# A nanobody against nuclear receptor 2C2-associated protein, swap by swap

The starting design is a 116-residue nanobody that sits on a loop-rich face of nuclear receptor 2C2-associated protein.

Target sequence: MTSVIKDASSIRVSSVLNRDVKQFGKKYMFDDDVETCWNSDSGLPQYVILDFTEPVHVNELRIKFQGGFVGKDCQVQASNGESEFTHVTDFYPEDINSLQVFKVNDFPKGSTKVKILFAGSTDFFGRITIYKLDLLGGVS

Starting binder: QLQLVESGGGLVQAGGSMRLSCAASGSLIFNDAGWHRQAPGKQRELVAAIRGETIIYDDSVKGRFTISRDNTKNTVYLQMNSLKVEDTAVYYCARTVLTSRLHKYWGQGTQVTVSS

Backbone model:
């Protein structure tokens, strides 16, 4: 099982702090730099959506937040591109800085979109800060 | 590292008033500030928060508590009126600083005890 991030045709986020993509944008979740991060703006829910040109499967989610800006009541969701996102797995991060690992069970076949939904945040203005996001599985 | 010092806590009778203060060391500009509380055996919960013109209160304190700030003193206040025994908790100040990323800082806490 390997990272599927490299296979994504596009990646979108719900918001970026002050709309400053240059400093706080989504790319900083995937650059292997421990000092750079995506910072969302205020509001809930926050999310990351990955699109793929070929079906994928996901077995594991790896995510490193900034403490104080950690997702609460989170979900992995999936879509085959024609339907709405459906629930796959709930996950409940701890409010810490270290890399956290969550298993993803029963990932739907034929999925070409993956959504990581943060329904809440440990920040009361609904902000999320992520240094690293990885999805492990494969192209089906 | 930034230090936050809460003051103003103590013992008060139900129906009374109390004002908490949270002073910050240094001259850093804060992105936002807030007050949280933790009663024995409970998780820490939001009481009030302020970011620019936006203020948020927990429903249990709305109409009784007022958050405010004085940027010239680098201080955030919580005015607590019509206090109830249920307001008994350790009150924590929290502040967010924006550098290359958002950082949240916490004070050490101040005890508020409301007697009947």
């Amino acid at each position: 099982m390997t990272s599927v991030i490299k296979d994504a045709s596009s990646i979108r986020v719900s918001s970026v702090l002050n709309r400053d993509v240059k400093q706080f944008g989504k790319k900083y979740m995937f650059d292997d730099d421990v000092e750079t991060c995506w910072n969302s703006d205020s509001g809930l829910p926050q999310y990351v959506i990955l699109d793929f040109t070929e079906p994928v499967h996901v077995n594991e989610l790896r995510i490193k937040f900034q403490g104080g800006f950690v997702g609460k009541d989170c979900q992995v969701q999936a879509s085959n591109g024609e339907s709405e996102f459906t629930h796959v797995t709930d996950f409940y991060p701890e409010d810490i800085n270290s890399l956290q690992v969550f298993k993803v069970n029963d990932f739907p076949k034929g999925s070409t979109k993956v959504k990581i939904l943060f329904a809440g945040s440990t920040d009361f203005f609904g902000r999320i800060t992520i240094y690293k996001l990885d999805l492990l599985g494969g192209v089906s | 590292q930034l230090q936050l010092v809460e003051s103003g806590g103590g013992l008060v009778q139900a129906g009374g008033s109390m004002r908490l203060s949270c002073a910050a060391s240094g001259s850093l500009i804060f992105n936002d500030a807030g007050w949280h509380r933790q009663a024995p055996g409970k998780q820490r919960e939001l009481v009030a928060a302020i970011r620019g013109e936006t203020i948020i209160y927990d429903d249990s304190v709305k109409g009784r508590f007022t958050i405010s700030r004085d940027n010239t003193k680098n201080t955030v206040y919580l005015q607590m009126n019509s206090l109830k025994v249920e307001d008994t908790a350790v009150y924590y100040c929290a502040r967010t600083v924006l550098t290359s990323r958002l950082h949240k800082y916490w004070g050490q806490g101040t005890q508020v005890t409301v007697s009947s």

Numbering is sequential along each chain and follows no antibody scheme. Every structure and every effect on binding here is computed, not measured.

The binder's framework residues H36 and L46 rest against target F124, while A49, R51 and I56 in CDR2 gather around target F125. In CDR1, D32 forms a salt bridge with target R127. CDR3 covers the target's hydrophobic L17, F24 and F69 with T96, L98, L102 and K104, and its R101 reaches target E35 and Y131.

Each mutant is made from the running best and compared with it, beginning with this design.

## R101A

Problem: What would you expect if R101A were applied to the binder's CDR3?

Solution: Expect much stronger binding. Arginine forms a salt bridge with target E35 and a hydrogen bond to Y131, whereas alanine only grazes target C37, N39, T129 and Y131. However, binder S100 gains hydrogen bonds to the target's E35 backbone and N39, suggesting that a small neighbor lets the loop settle better. This mutant becomes the running best.

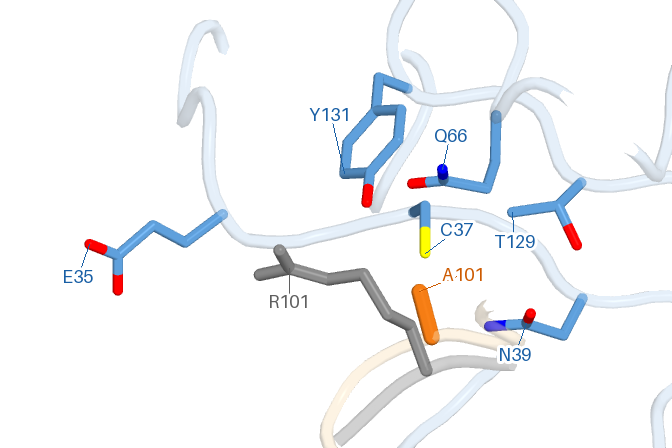
R101A near target E35, N39 and Y131, with the old side chain gray, the new one orange and target residues blue. Only one of the repeated predictions is pictured each time, with dashes for its possible hydrogen bonds; only those that persist from model to model count as bonds in the text.

## R51L and L98V

Problem: Is R51L in CDR2, with L98V in CDR3, harmful or helpful to the complex?

Solution: Helpful, by prediction. L51 keeps the contact with target F125 but gives up arginine's bonds to target D41 and S42. It also removes a positive charge near target R127, which may relieve repulsion. V98 still meets target L17 and F24, and binder L102 gains contact with target N39. Neither swap can be credited alone, and both carry forward.

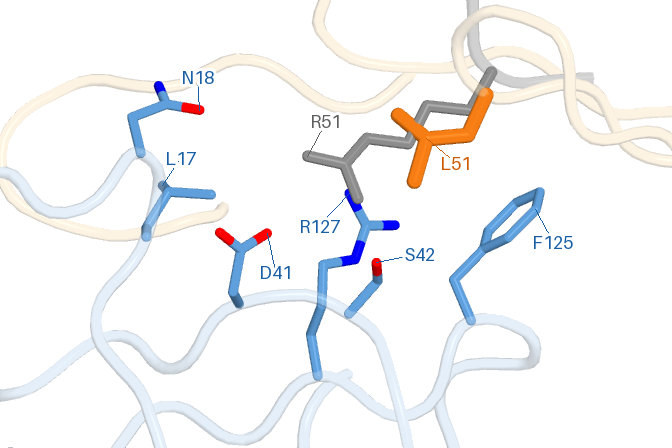
R51L near target D41, S42, F125 and R127.

## A101L

Problem: Is A101L worth synthesizing if your goal is tighter binding?

Solution: No, it is predicted to bind far worse. In the running best, A101 lies against target Y131. With leucine, the binder has no reliable placement, probably because this spot has little room. Alanine stays.

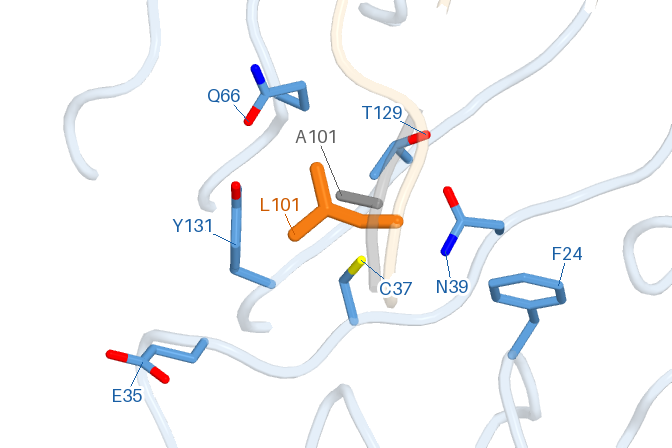
A101L near target C37, N39 and Y131.

## L51N and A101I

Problem: What would you expect from L51N together with A101I?

Solution: Expect much weaker binding. N51 stays on target F125 and adds a hydrogen bond to S42, while I101 touches target C37 as well as Y131. Yet binder S100 loses its bond to target E35, and binder L102 and K104 lose their packing on target N39 and F69, respectively. The branched isoleucine may displace CDR3, though L51N could contribute. Neither is kept.

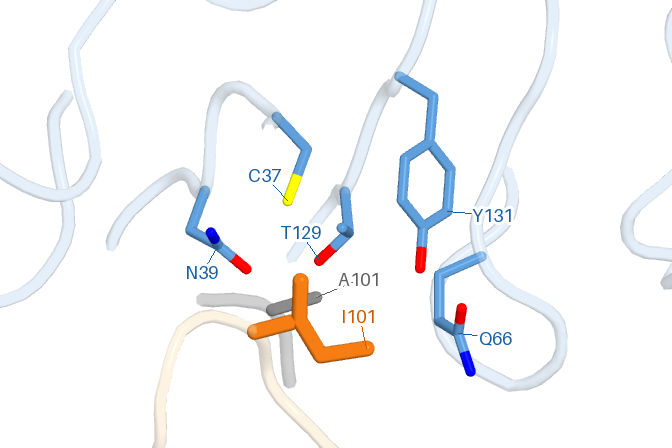
A101I near target C37, N39 and Y131.

## L102K

Problem: Does L102K in CDR3 harm or help the complex?

Solution: It is predicted to be very harmful. Leucine nestles among target L17, N39, F69 and R127, with its backbone hydrogen-bonded to N39. Lysine leaves no dependable model of the complex, plausibly because its charge suits this partly hydrophobic pocket poorly. Leucine stays.

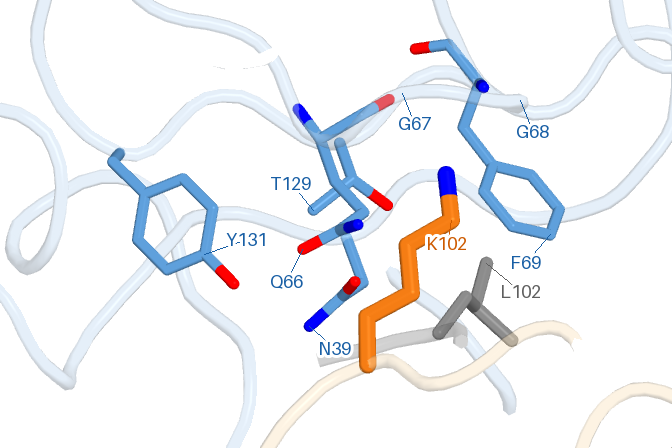
L102K overlaid on the running best's pose, near target N39, Q66 and F69.

## A49M and S100L

Problem: Is A49M in CDR2, with S100L in CDR3, worth making for tighter binding?

Solution: No, its predicted binding is weaker. M49 reaches target F124 as well as F125, but binder H36 loses its own contact with F124. L100 keeps the backbone bond to target N39, yet lacks a hydroxyl and merely leans on target E35 where serine made a hydrogen bond. Either trade could be costly, and both swaps are dropped.

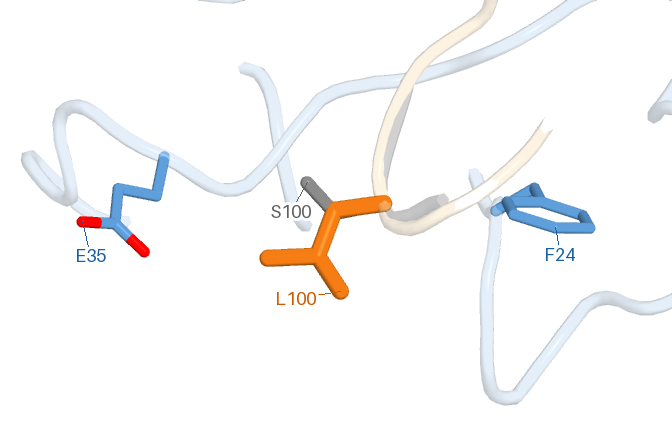
S100L near target F24 and E35.

## I50L and L51W

Problem: What would you expect if CDR2 carried I50L and L51W?

Solution: Expect weaker binding. Binder position 50 only brushes target F125 with either side chain. W51 keeps the contact with target F125 and adds S42, but binder T54 comes off F125. The bulky ring may disturb the loop, although its effect is not isolated. The running best stands.

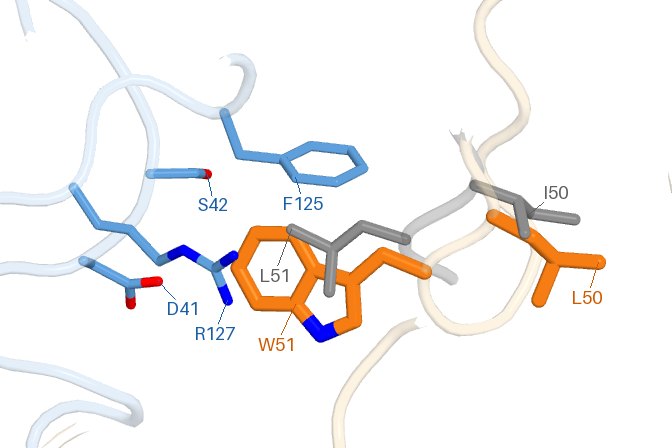
L51W and I50L near target S42 and F125.

## L102V and K104V

Problem: Are L102V and K104V together harmful or helpful?

Solution: Very harmful, according to the prediction. Both original CDR3 residues lie against target F69, and the mutant cannot be placed with confidence. The shorter valines may fail to reach that ring, but their separate effects are unknown. Neither carries forward.

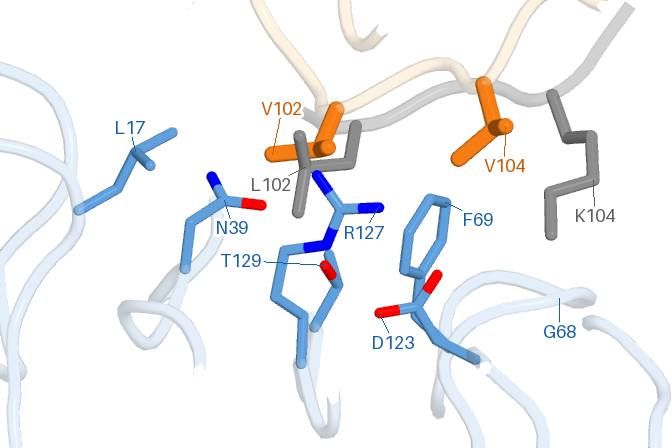
L102V and K104V near target L17, F69 and D123.

## N31I

Problem: Is N31I in CDR1 worth synthesizing for tighter binding?

Solution: No, expect it to bind far worse. Asparagine makes a hydrogen bond to target R127 that an isoleucine side chain cannot, and no convincing bound arrangement emerges. The bond may matter to the loop in its present form. The running best is unchanged.

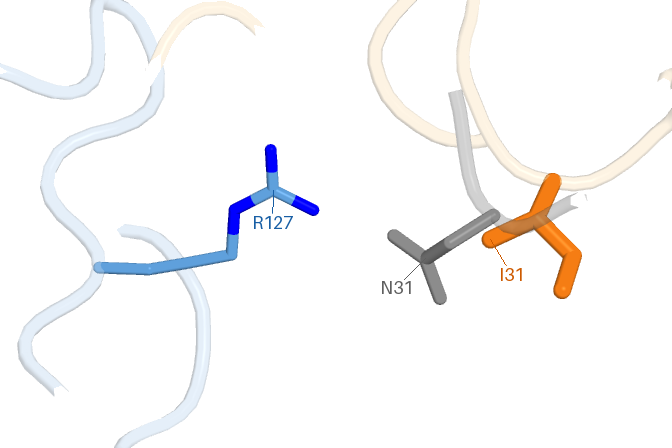
N31I overlaid on the running best's pose, beside target R127.

## T96Q and L102G

Problem: What would you expect from T96Q and L102G in CDR3?

Solution: Expect much weaker binding. T96 and L102 both contact target F69, and without them the binder's position is uncertain. Glycine probably empties the leucine's pocket and loosens the loop, while the longer glutamine may add crowding. Both are set aside.

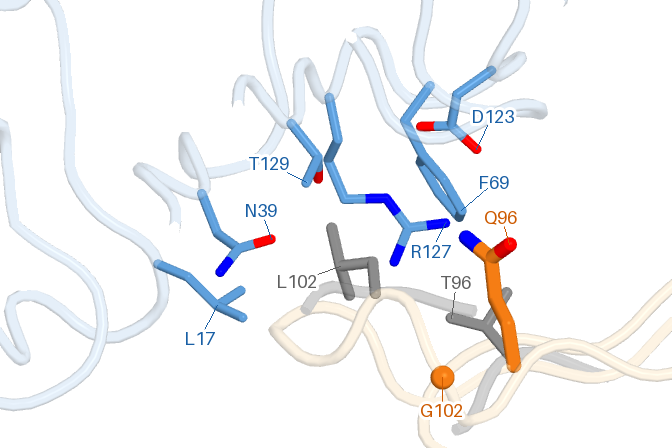
L102G and T96Q overlaid on the running best's pose, near target L17, N39 and F69.

## L102S

Problem: Is L102S alone harmful or helpful?

Solution: The prediction is strongly harmful. No trustworthy pose remains. Small, polar serine presumably cannot replace leucine's hydrophobic contact with target L17 and F69. L102 is retained.

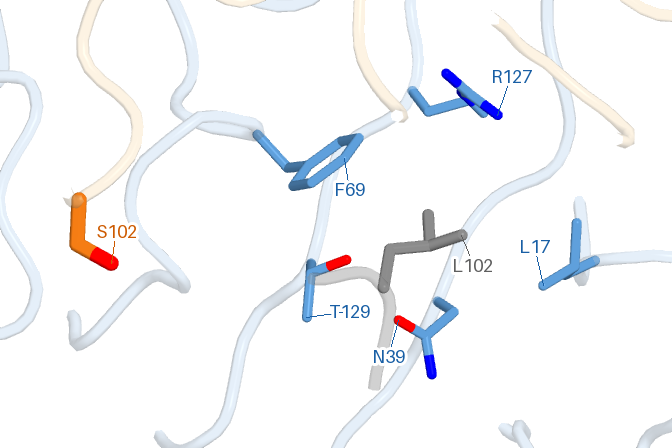
L102S overlaid on the running best's pose, near target L17, F69 and R127.

## N31L

Problem: Is N31L worth making if you want tighter binding?

Solution: No, its computed binding is far weaker. The hydrogen bond to target R127 gives way to a glancing touch, and binder T54 loses contact with target F125. These losses may contribute here without fully explaining so large a drop. The swap is not kept.

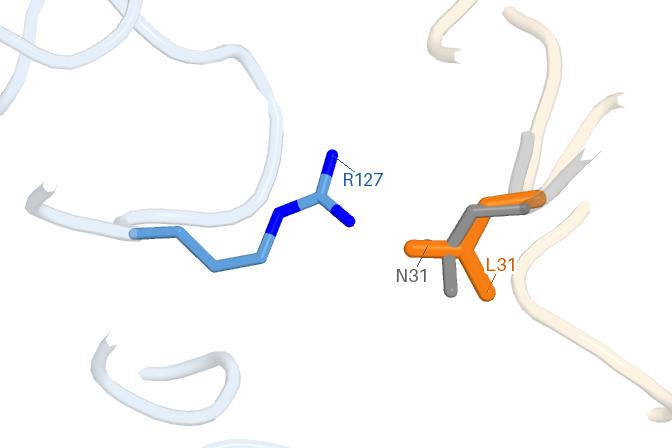
N31L beside target R127.

## A101P and L102M

Problem: What would you expect if A101P and L102M were applied together?

Solution: Expect much weaker binding. A101 on target Y131 and L102 in its pocket give way to a complex too uncertain to read. Proline may distort the backbone that bonds to target N39, or flexible methionine may fit less snugly than leucine. The running best stands.

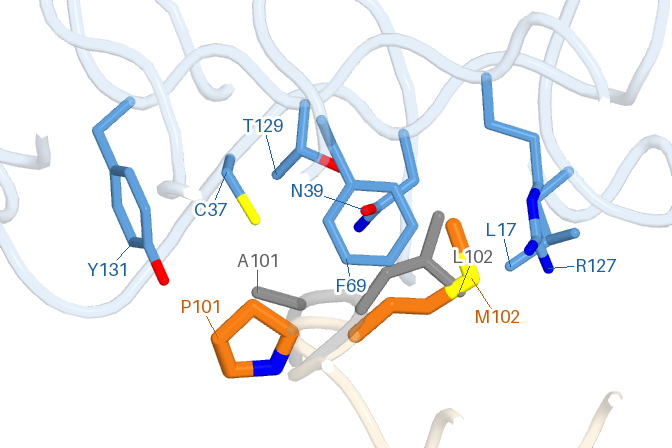
L102M and A101P near target N39, F69 and Y131.

## F30P and N31I

Problem: Is F30P with N31I in CDR1 harmful or helpful?

Solution: It is predicted to help. Position 30 makes no lasting target contact before or after, and I31 only skims target R127 where asparagine made a hydrogen bond. Binder T54 and A101 also lose their packing on target F125 and Y131, so the contacts do not explain the gain. Since N31I alone fares far worse, proline makes the difference in this pairing, perhaps by reshaping CDR1. Both swaps join the running best.

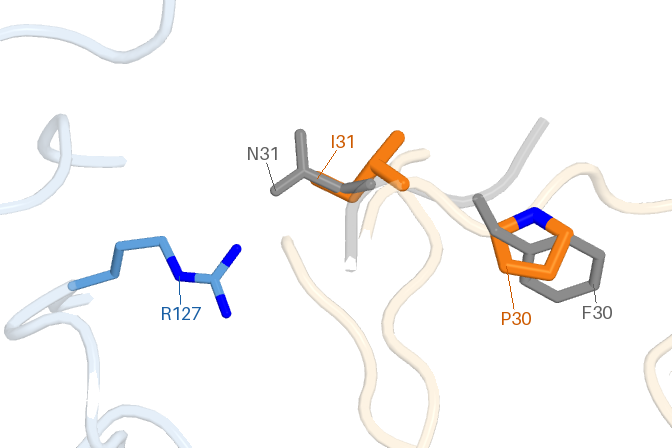
N31I and F30P with target R127.

## S100R and K104R

Problem: Is S100R with K104R in CDR3 worth synthesizing for tighter binding?

Solution: Probably not, as predicted binding looks unchanged. R100 trades serine's bond to the target's E35 backbone for a salt bridge with its side chain. R104 preserves lysine's contact with target F69 and salt bridge to D123, but brings its charge near target R127. Binder T54 regains target F125. Gains and costs may cancel, and neither swap is kept.

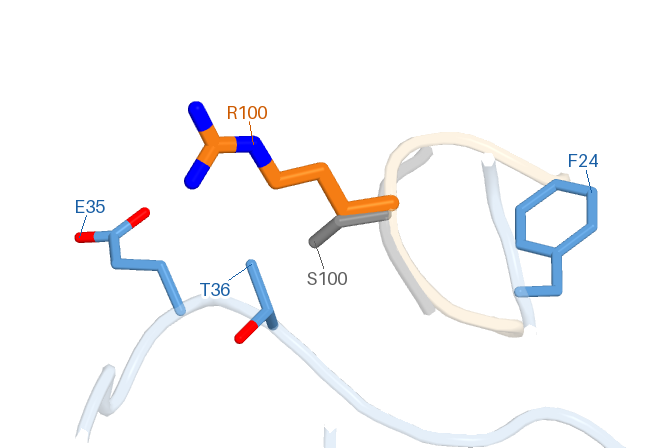
S100R near target F24, E35 and T36.

## S100R

Problem: What would you expect from S100R by itself?

Solution: Expect roughly unchanged binding. The hydrogen bond to target E35 disappears, this time with no salt bridge in its place, while the backbone bond to target N39 persists. Serine's hydroxyl therefore seems dispensable here. With nothing gained, S100 stays.

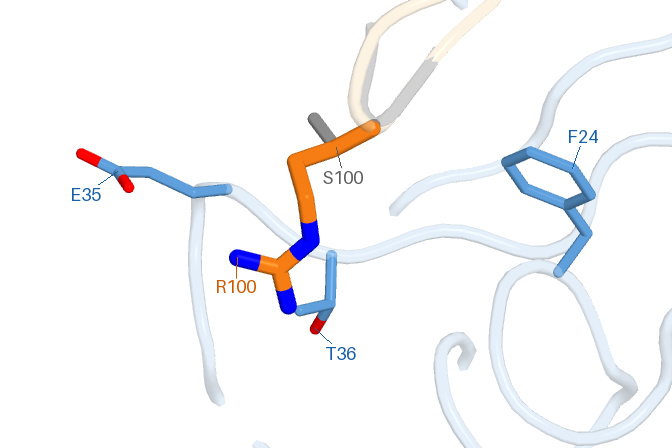
S100R beside target F24, E35 and T36.

## L102R and H103Q

Problem: Do L102R and H103Q in CDR3 harm or help the complex?

Solution: They are predicted to harm it. R102 adds hydrogen bonds to target T129 and the backbones of S40 and I128, but loses target L17 and sits near the like-charged R127. Binder position 103 makes only faint contact either way. The new bonds may not repay the cost of putting a charge in this pocket, though H103Q could share the blame. Both are dropped.

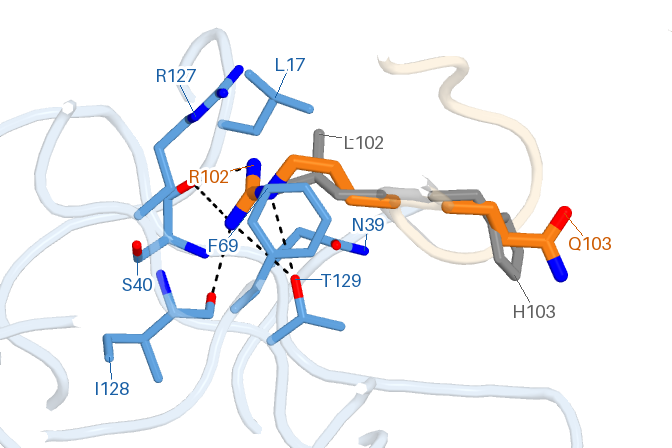
L102R and H103Q near target L17, S40, R127 and T129.

## E53D and H103V

Problem: Is E53D in CDR2, with H103V in CDR3, worth making for tighter binding?

Solution: No, it is expected to bind far worse. E53 has no consistent target contact and H103 only grazes target Q66, F69 and Y131, yet the mutant has no reliable pose. The contacts do not account for this, and neither swap is kept.

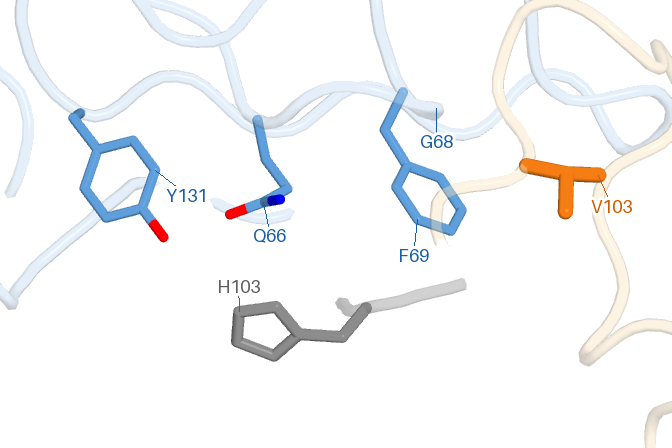
H103V overlaid on the running best's pose, near target Q66, F69 and Y131.

## What this target wants from a binder

The best design overall carries F30P, N31I, R51L, L98V and R101A. Its interface is confidently modelled, and its predicted binding is far better than the starting design's.

Final binder: QLQLVESGGGLVQAGGSMRLSCAASGSLIPIDAGWHRQAPGKQRELVAAILGETIIYDDSVKGRFTISRDNTKNTVYLQMNSLKVEDTAVYYCARTVVTSALHKYWGQGTQVTVSS

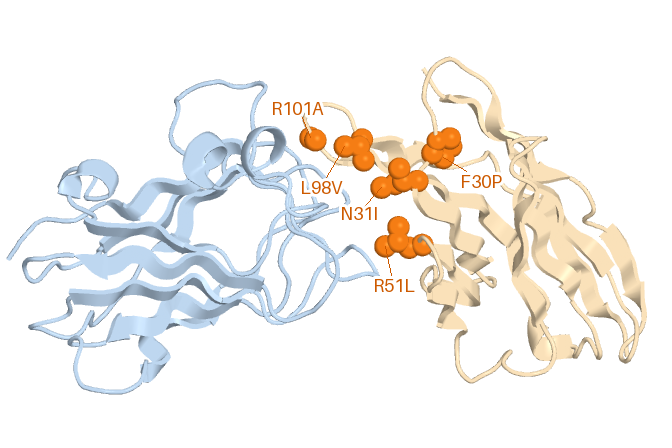
The final complex, with the target pale blue, the binder pale orange and the side chains that differ from the start as orange spheres.

The predictions favor a CDR3 that fits closely against the target. That means a small alanine at binder position 101, leucine at 102 against target L17 and F69, and backbone hydrogen bonds from 100 and 102 to target N39. Binder V98 covers target L17 and F24, while binder T96 meets target F69. Position 104 suits a long, positive side chain that spans target F69 and D123, and position 100 accepts serine or arginine.

Outside CDR3, they favor modest hydrophobic side chains at binder positions 46, 49, 51 and 56 around target F124 and F125, with binder D32 paired to target R127. In CDR1, isoleucine at 31 is favored only alongside proline at 30.

They argue against bulk at 101, small or charged residues at 102, and a lone hydrophobic swap at 31. On this surface, extra salt bridges and hydrogen bonds appear to count for less than how well the loops fit.